The surface to keep in mind is a patch of helix and loop on a DUF2799 domain-containing protein from Vibrio. There the binder covered two isoleucines and a phenylalanine, bordered by charged and polar side chains.

Here is the target: MKTLMLMSAMLLTACAHSPLPLTAESSGWEAFGKQQALDGQLKISQQSLEKRADVSVWNPDLYSAYSVGYEMGKQEYCSQSAYILGVKQERYLGICDDINIFFQQDYVSGRHSTASM

And here is the starting minibinder, 86 residues long: NKELNMIVTEKGRKAGIEDLEEFLEFFKDPRKRKYLEGAIKALKESKTVKEYREKLLKIAPSFGLKPQAADNMVKRFVKFQKKAEQ

Folding the sequences together gives this model.
Amino acid sequence: MKTLMLMSAMLLTACAHSPLPLTAESSGWEAFGKQQALDGQLKISQQSLEKRADVSVWNPDLYSAYSVGYEMGKQEYCSQSAYILGVKQERYLGICDDINIFFQQDYVSGRHSTASM
Amino acid sequence: NKELNMIVTEKGRKAGIEDLEEFLEFFKDPRKRKYLEGAIKALKESKTVKEYREKLLKIAPSFGLKPQAADNMVKRFVKFQKKAEQ
Repeated sequence: MKTLMLMSAMLLTACAHSPLPLTAESSGWEAFGKQQALDGQLKISQQSLEKRADVSVWNPDLYSAYSVGYEMGKQEYCSQSAYILGVKQERYLGICDDINIFFQQDYVSGRHSTASM
Repeated sequence: NKELNMIVTEKGRKAGIEDLEEFLEFFKDPRKRKYLEGAIKALKESKTVKEYREKLLKIAPSFGLKPQAADNMVKRFVKFQKKAEQ
């Protein structure tokens, strides 16, 4: 009971999105953007980051670093098999649709494949 | 990329067009449908994979597609041509 509750709490924390960086370093924001895309998350707008980021850390140049990282992660994320992603029943938020118009249909096909197994 | 120098064969052209026409049945969005129609025309007109990619790059922005969409279309076509030539 106690061990299961601790693991559940950790899983809930891990299942949330990554916290925003607490550093003003471009490399930290690049890594954050890359991981967001590798997790299949939508790109956060500049206005949203400005509102959410630590005021002592944020400056507009960090959005450029975030965007560079996000594009790198997006290329990597979108190179996987959309069919297999669907077979696994993983959530797909559509981030690949502007670089691969087939991704959504292949994903849907994978999601439906378990019904024919 | 060596595949950019690949000649579009008639077996490959047929297989590639049939693939894209099949997707027209799934796409209800008029913009996606129009892009696919443009891609089919480009594939009919192109002698090389490089020429196909160049035509795709020209049409992609008007449909909100990034340049990488052309690369993915080319990758898909090359796969179908290789299979058709086996």

All structures and binding effects were predicted from modelled interfaces, not measured.

At the start, the binder's F27, Y35, L36, L65 and M73 surrounded target I101, while its L20, F23, M73 and R76 met target F102. Binder K66, Q68, A69 and N72 lay along target I99. Each candidate was made from the working design, the best one so far, and mutations were always in the binder.

## Candidate 1: position 46

S to A at position 46 left predicted binding unchanged. Neither residue made lasting contact with the target from this loop, and serine stayed.

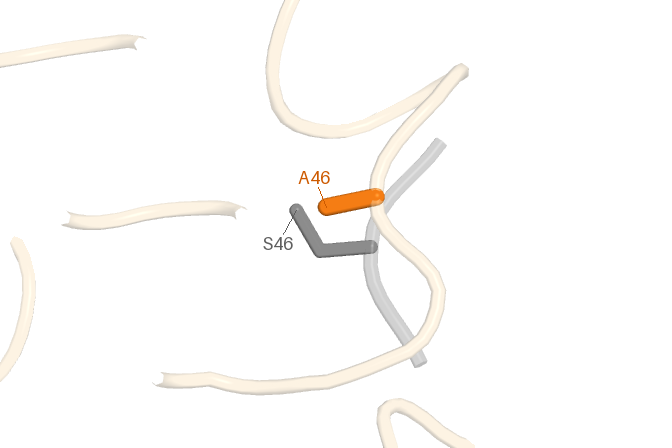
S to A at position 46, with no target residue near enough to draw; close-ups show old side chains in gray, new ones in orange and target residues in blue. The close-ups each come from a single predicted structure, whose polar contacts are dashed; the text goes by what most predictions agree on, which may be fewer bonds.

## Candidate 2: positions 23, 66 and 72

F to L at position 23, K to I at position 66 and N to G at position 72 greatly reduced predicted binding. No reliable pose emerged. The original residues had supplied, respectively, packing against target F102 and Q105, a salt bridge to E71 and a hydrogen bond to the I99 backbone. Losing any of these could have mattered.

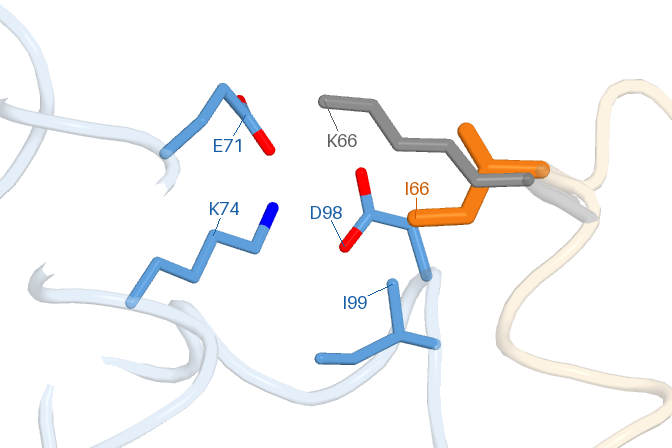
K to I at position 66, overlaid on the earlier pose beside target E71, K74, D98 and I99.

## Candidate 3: position 27

With F to Q at position 27, the modelled interaction held steady. The ring's contact with target I101 gave way to a hydrogen bond to Q105. Binder K32 reached I101 as L65 and M73 left it, so gains perhaps balanced losses. Phenylalanine was retained.

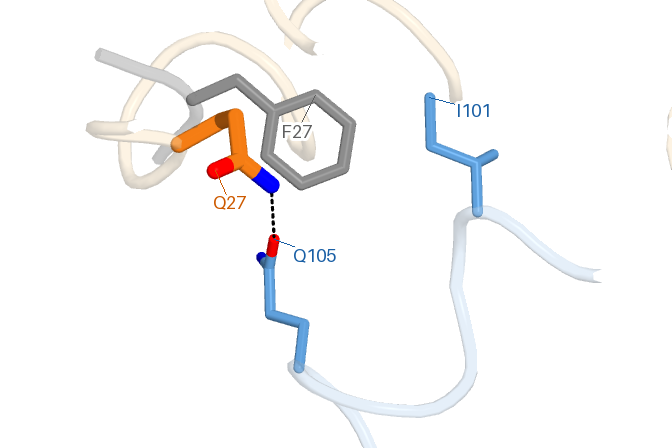
F to Q at position 27, with target I101 and Q105.

## Candidate 4: position 68

Q to Y at position 68 had a negative predicted effect and was dropped. Both side chains rested against target I99, so the contacts did not explain the decline.

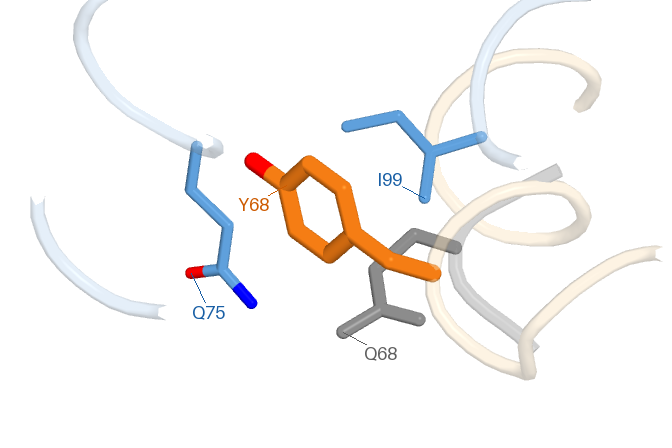
Q to Y at position 68, near target Q75 and I99.

## Candidate 5: position 27

After F to E at position 27, predicted binding was essentially unchanged. Like glutamine, glutamate exchanged packing on target I101 for a hydrogen bond to Q105. This loop position apparently accepted either kind of contact, and the working design stayed as it was.

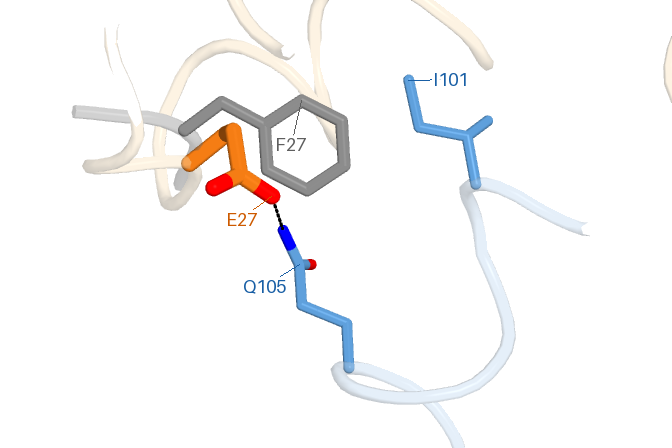
F to E at position 27, with target I101 and Q105.

## Candidate 6: positions 23, 69 and 76

Together, F to Y at position 23, A to Y at position 69 and R to Q at position 76 were predicted to destabilize the complex severely. The binder could not be placed with confidence. Its F23 and R76 had touched target F102, and its A69 had touched I99, so either patch might have been disturbed.

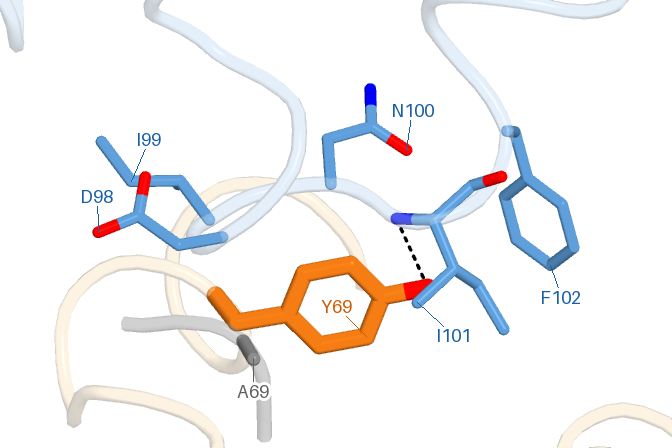
A to Y at position 69, among target D98, I99, N100, I101 and F102.

## Candidate 7: positions 20, 69 and 76

Next came L to R at position 20, A to W at position 69 and R to F at position 76. The modelled interaction became far weaker, and the pose was uncertain. A charge replacing leucine beside target F102, or a large ring beside I99, could have been responsible, but the mutations were not separated.

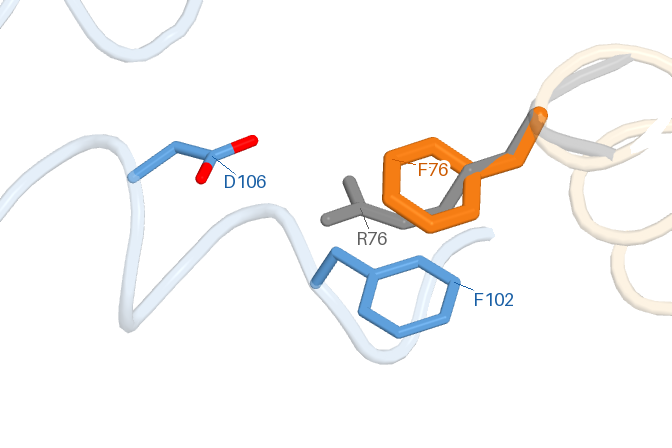
R to F at position 76, overlaid on the earlier pose near target F102 and D106.

## Candidate 8: position 65

L to R at position 65 sharply reduced predicted binding. Leucine had nestled against target D98 and I101, whereas arginine gave no dependable pose. You might have expected it to suit the aspartate, but the site probably needed a compact, nonpolar side chain.

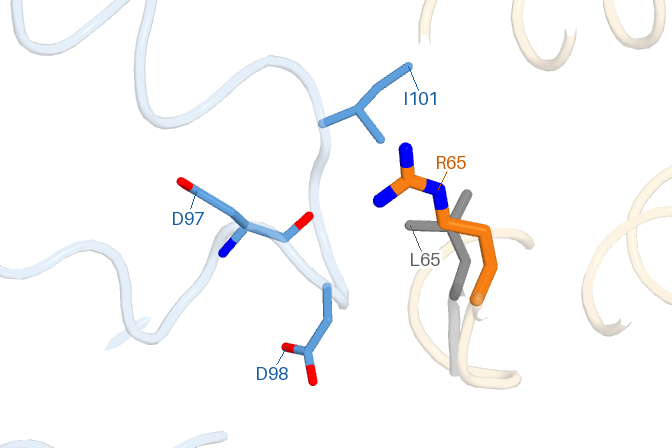
L to R at position 65, overlaid on the earlier pose with target D97, D98 and I101.

## Candidate 9: position 36

For L to F at position 36, the predicted effect was neutral. The ring kept contact with target I101 and reached F102, and binder K66 gained a salt bridge to target D98. However, binder F27, L65 and M73 all lost I101, which may have cancelled the gains. Leucine stayed.

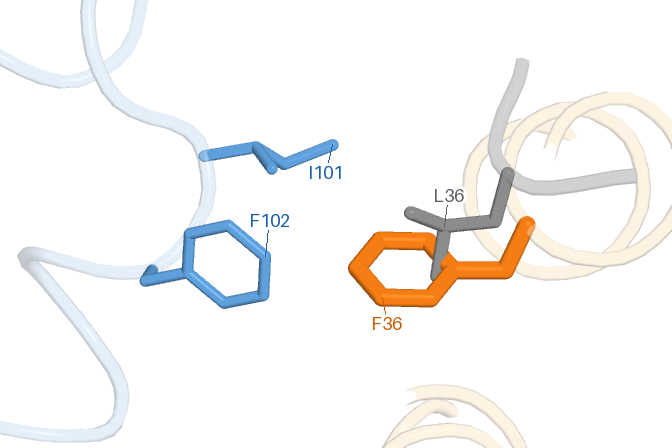
L to F at position 36, beside target I101 and F102.

## Candidate 10: position 69

On its own, A to Y at position 69 made the modelled interaction much weaker. Alanine's methyl group had sat against target I99, and with tyrosine no convincing pose remained. The likely reason was a lack of room.

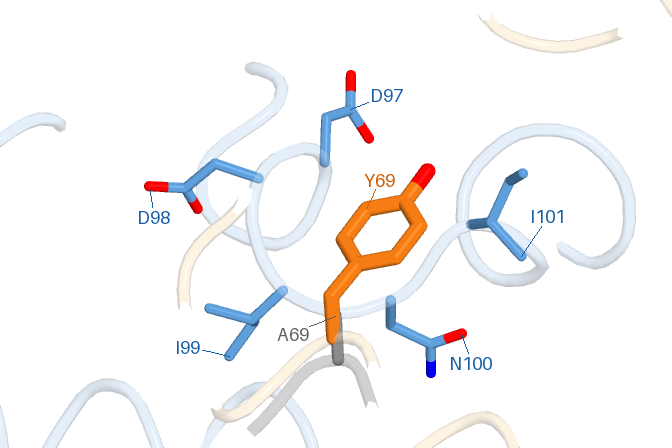
A to Y at position 69, alongside target D97 through I101.

## Candidate 11: position 69

A to L at position 69 had a strongly negative predicted effect, with no trustworthy pose. Leucine would ordinarily be a good partner for target I99, so this result pointed to size as the problem.

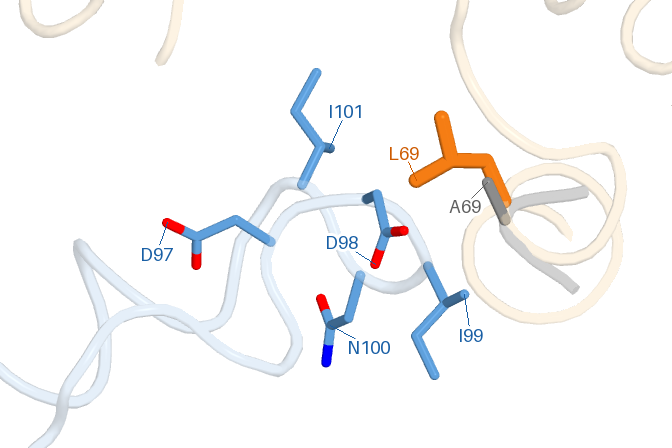
A to L at position 69, alongside target D97 through I101.

## Candidate 12: positions 36, 69 and 73

This candidate combined L to Y at position 36, A to R at position 69 and M to P at position 73. Predicted binding was greatly reduced. Packing against target I99, I101 and F102 gave way to an unresolved pose. Arginine may have crowded position 69, and proline may have distorted the binder's fourth helix. The starting sequence remained the working design.

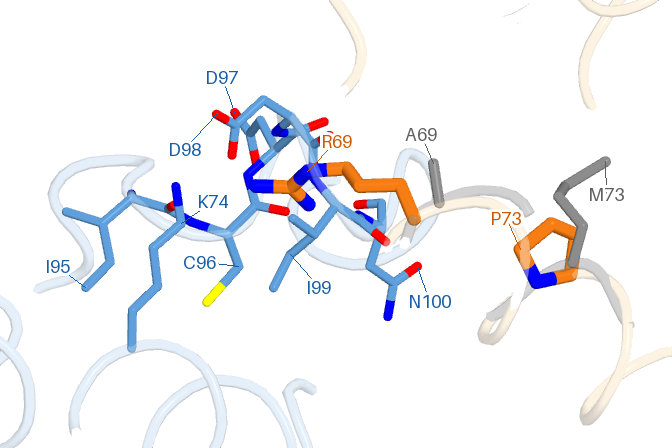
A to R at position 69 and M to P at position 73, overlaid on the earlier pose near target K74 and I95 through N100.

## Candidate 13: position 66

K to R at position 66 improved predicted binding and entered the working design. Like lysine, arginine formed a salt bridge with target E71, packed against D98 and I99, and made a backbone hydrogen bond to D98. It also remained near the like charge of target K74. Its broader charged group may have fitted better, but the contacts showed no difference.

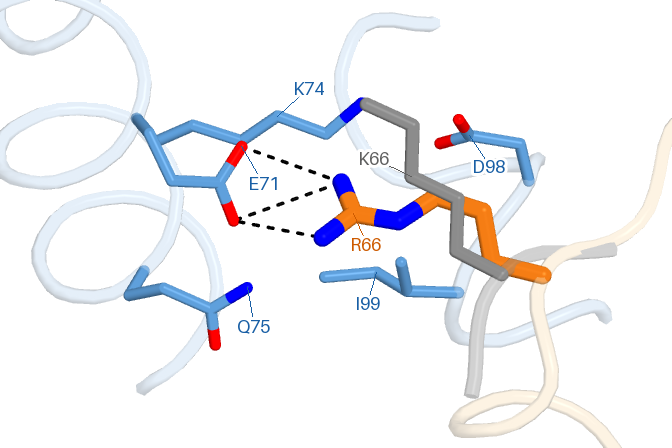
K to R at position 66, with target E71, K74, Q75, D98 and I99.

## Candidate 14: position 73

M to W at position 73 was predicted to destabilize the complex substantially. In the working design, methionine touched target F102, while tryptophan reached both I101 and F102. Binder F26 also picked up target V108, but binder L20 lost F102. The bulky ring may have upset the surrounding packing, and methionine stayed.

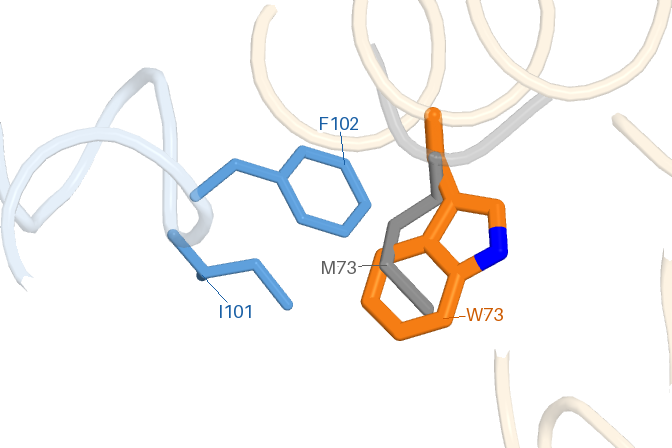
M to W at position 73, beside target I101 and F102.

## Candidate 15: position 19

With D to F at position 19, the modelled interaction got stronger. Aspartate had made no stable contact, whereas phenylalanine lay against target F102, plausibly burying more of that exposed ring. Binder F23 also reached target I101, and binder R76 formed a salt bridge with target D106. The mutation was carried forward.

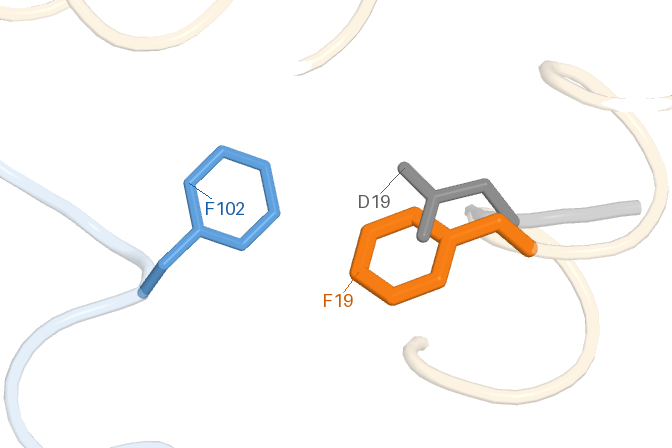
D to F at position 19, next to target F102.

## Candidate 16: position 79

K to E at position 79 made no appreciable difference to predicted binding. Neither charge engaged the target, although binder R66 regained packing against target D98. This candidate was not kept.

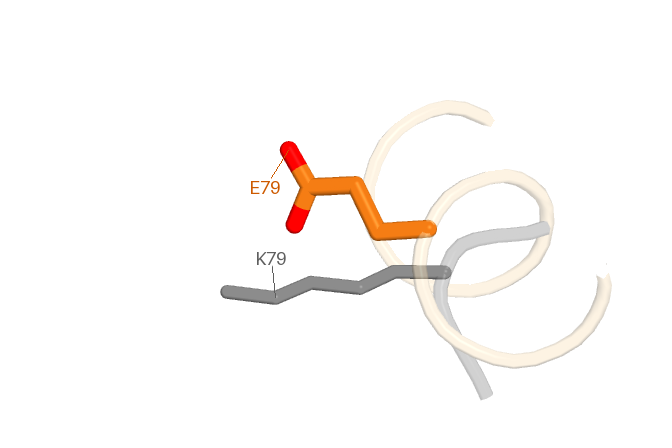
K to E at position 79, with no target residue close enough to show.

## Candidate 17: positions 62, 66 and 79

S to K at position 62, R to Y at position 66 and K to E at position 79 were jointly predicted to stabilize the complex, and all three joined the working design. Tyrosine replaced the salt bridge to target E71 with a hydrogen bond, kept the backbone bond to D98, and packed against E71, K74, D98 and I99. Positions 62 and 79 made no steady contact. Trading repulsion near target K74 for packing was a plausible explanation, but the tyrosine was never tested alone.

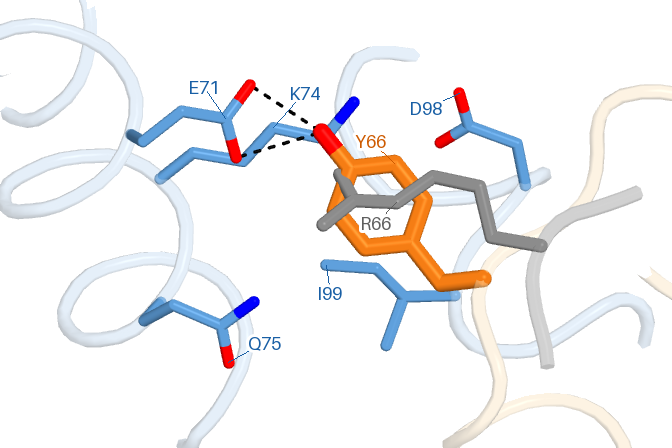
R to Y at position 66, with target E71, K74, Q75, D98 and I99.

## Candidate 18: positions 19, 23 and 32

F to D at position 19, F to Q at position 23 and K to R at position 32 had a large negative predicted effect. No reliable pose was found. Two rings that had covered target F102 became polar, probably stripping away nonpolar packing, though replacing the lysine beside target D97 and I101 could also have contributed.

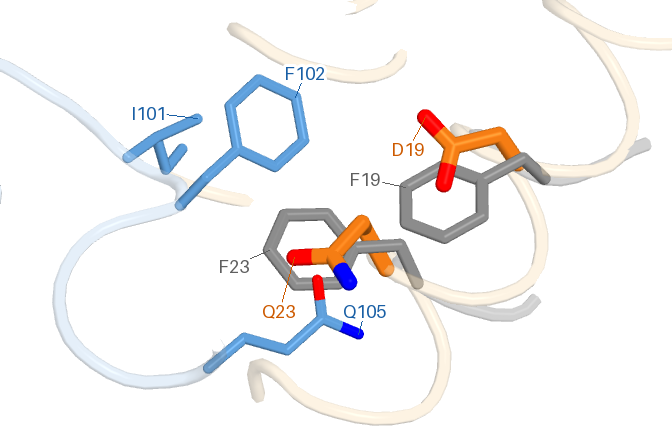
F to Q at position 23 and F to D at position 19, overlaid on the earlier pose with target I101, F102 and Q105.

## Candidate 19: positions 66, 73 and 76

After Y to F at position 66, M to A at position 73 and R to A at position 76, the modelled interaction was far weaker and the binder's placement uncertain. The mutations removed the hydroxyl suited to bonding with target E71, two side chains that had touched F102, and the charge that had paired with D106. Their separate costs remained unknown.

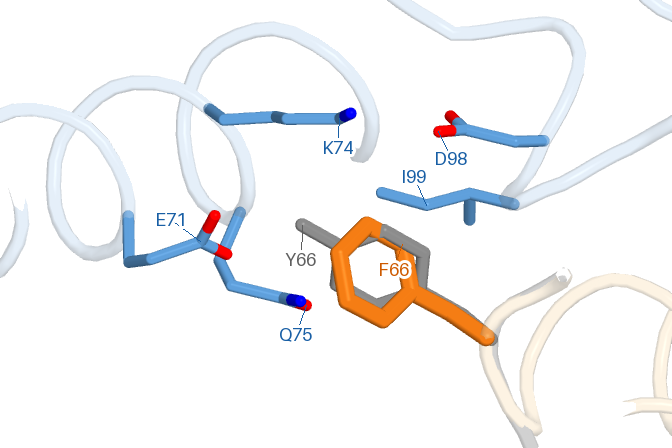
Y to F at position 66, overlaid on the earlier pose with target E71, K74, Q75, D98 and I99.

## What the target favored

The best design overall was candidate 17: NKELNMIVTEKGRKAGIEFLEEFLEFFKDPRKRKYLEGAIKALKESKTVKEYREKLLKIAPKFGLYPQAADNMVKRFVEFQKKAEQ

It carried D to F at position 19, S to K at position 62, K to Y at position 66 by way of arginine, and K to E at position 79. Predicted binding was greatly improved over the start, and the interface was modelled with confidence.

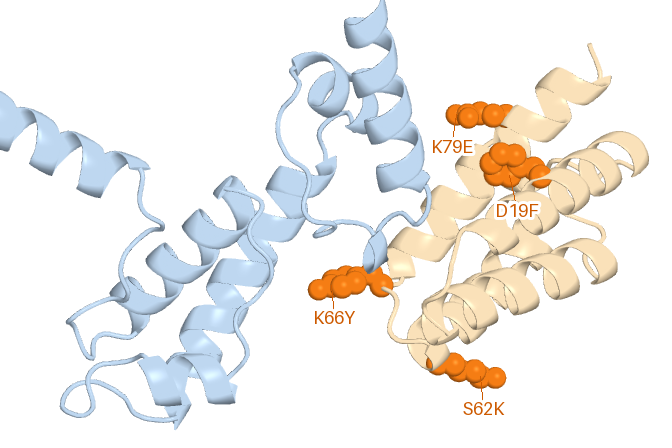
The final complex, with the target in pale blue, the binder in pale orange and side chains that differ from the start as orange spheres.

So what should you take away? The predictions favored nonpolar cover over the target's exposed hydrophobic residues. Binder F19, L20, F23 and M73 gathered around target F102, while binder F23, F27, K32, Y35 and L36 surrounded target I101. There was some latitude here, since position 27 accepted glutamine or glutamate and position 36 accepted phenylalanine.

Around that core, the favored design combined packing with polar contacts. Binder R76 touched target F102 and paired with D106, and binder N72 hydrogen-bonded to the backbone of target I99. Position 66 suited a large side chain able to bond with target E71: arginine was preferred to lysine, and tyrosine appeared in the best combination.

Finally, the predictions favored keeping alanine at position 69, leucine at 65, glutamine at 68 and methionine at 73. They argued against bulk at 69, arginine at 65, tyrosine at 68 and tryptophan at 73. On the evidence of combined mutations, they also argued against thinning the cover over target F102.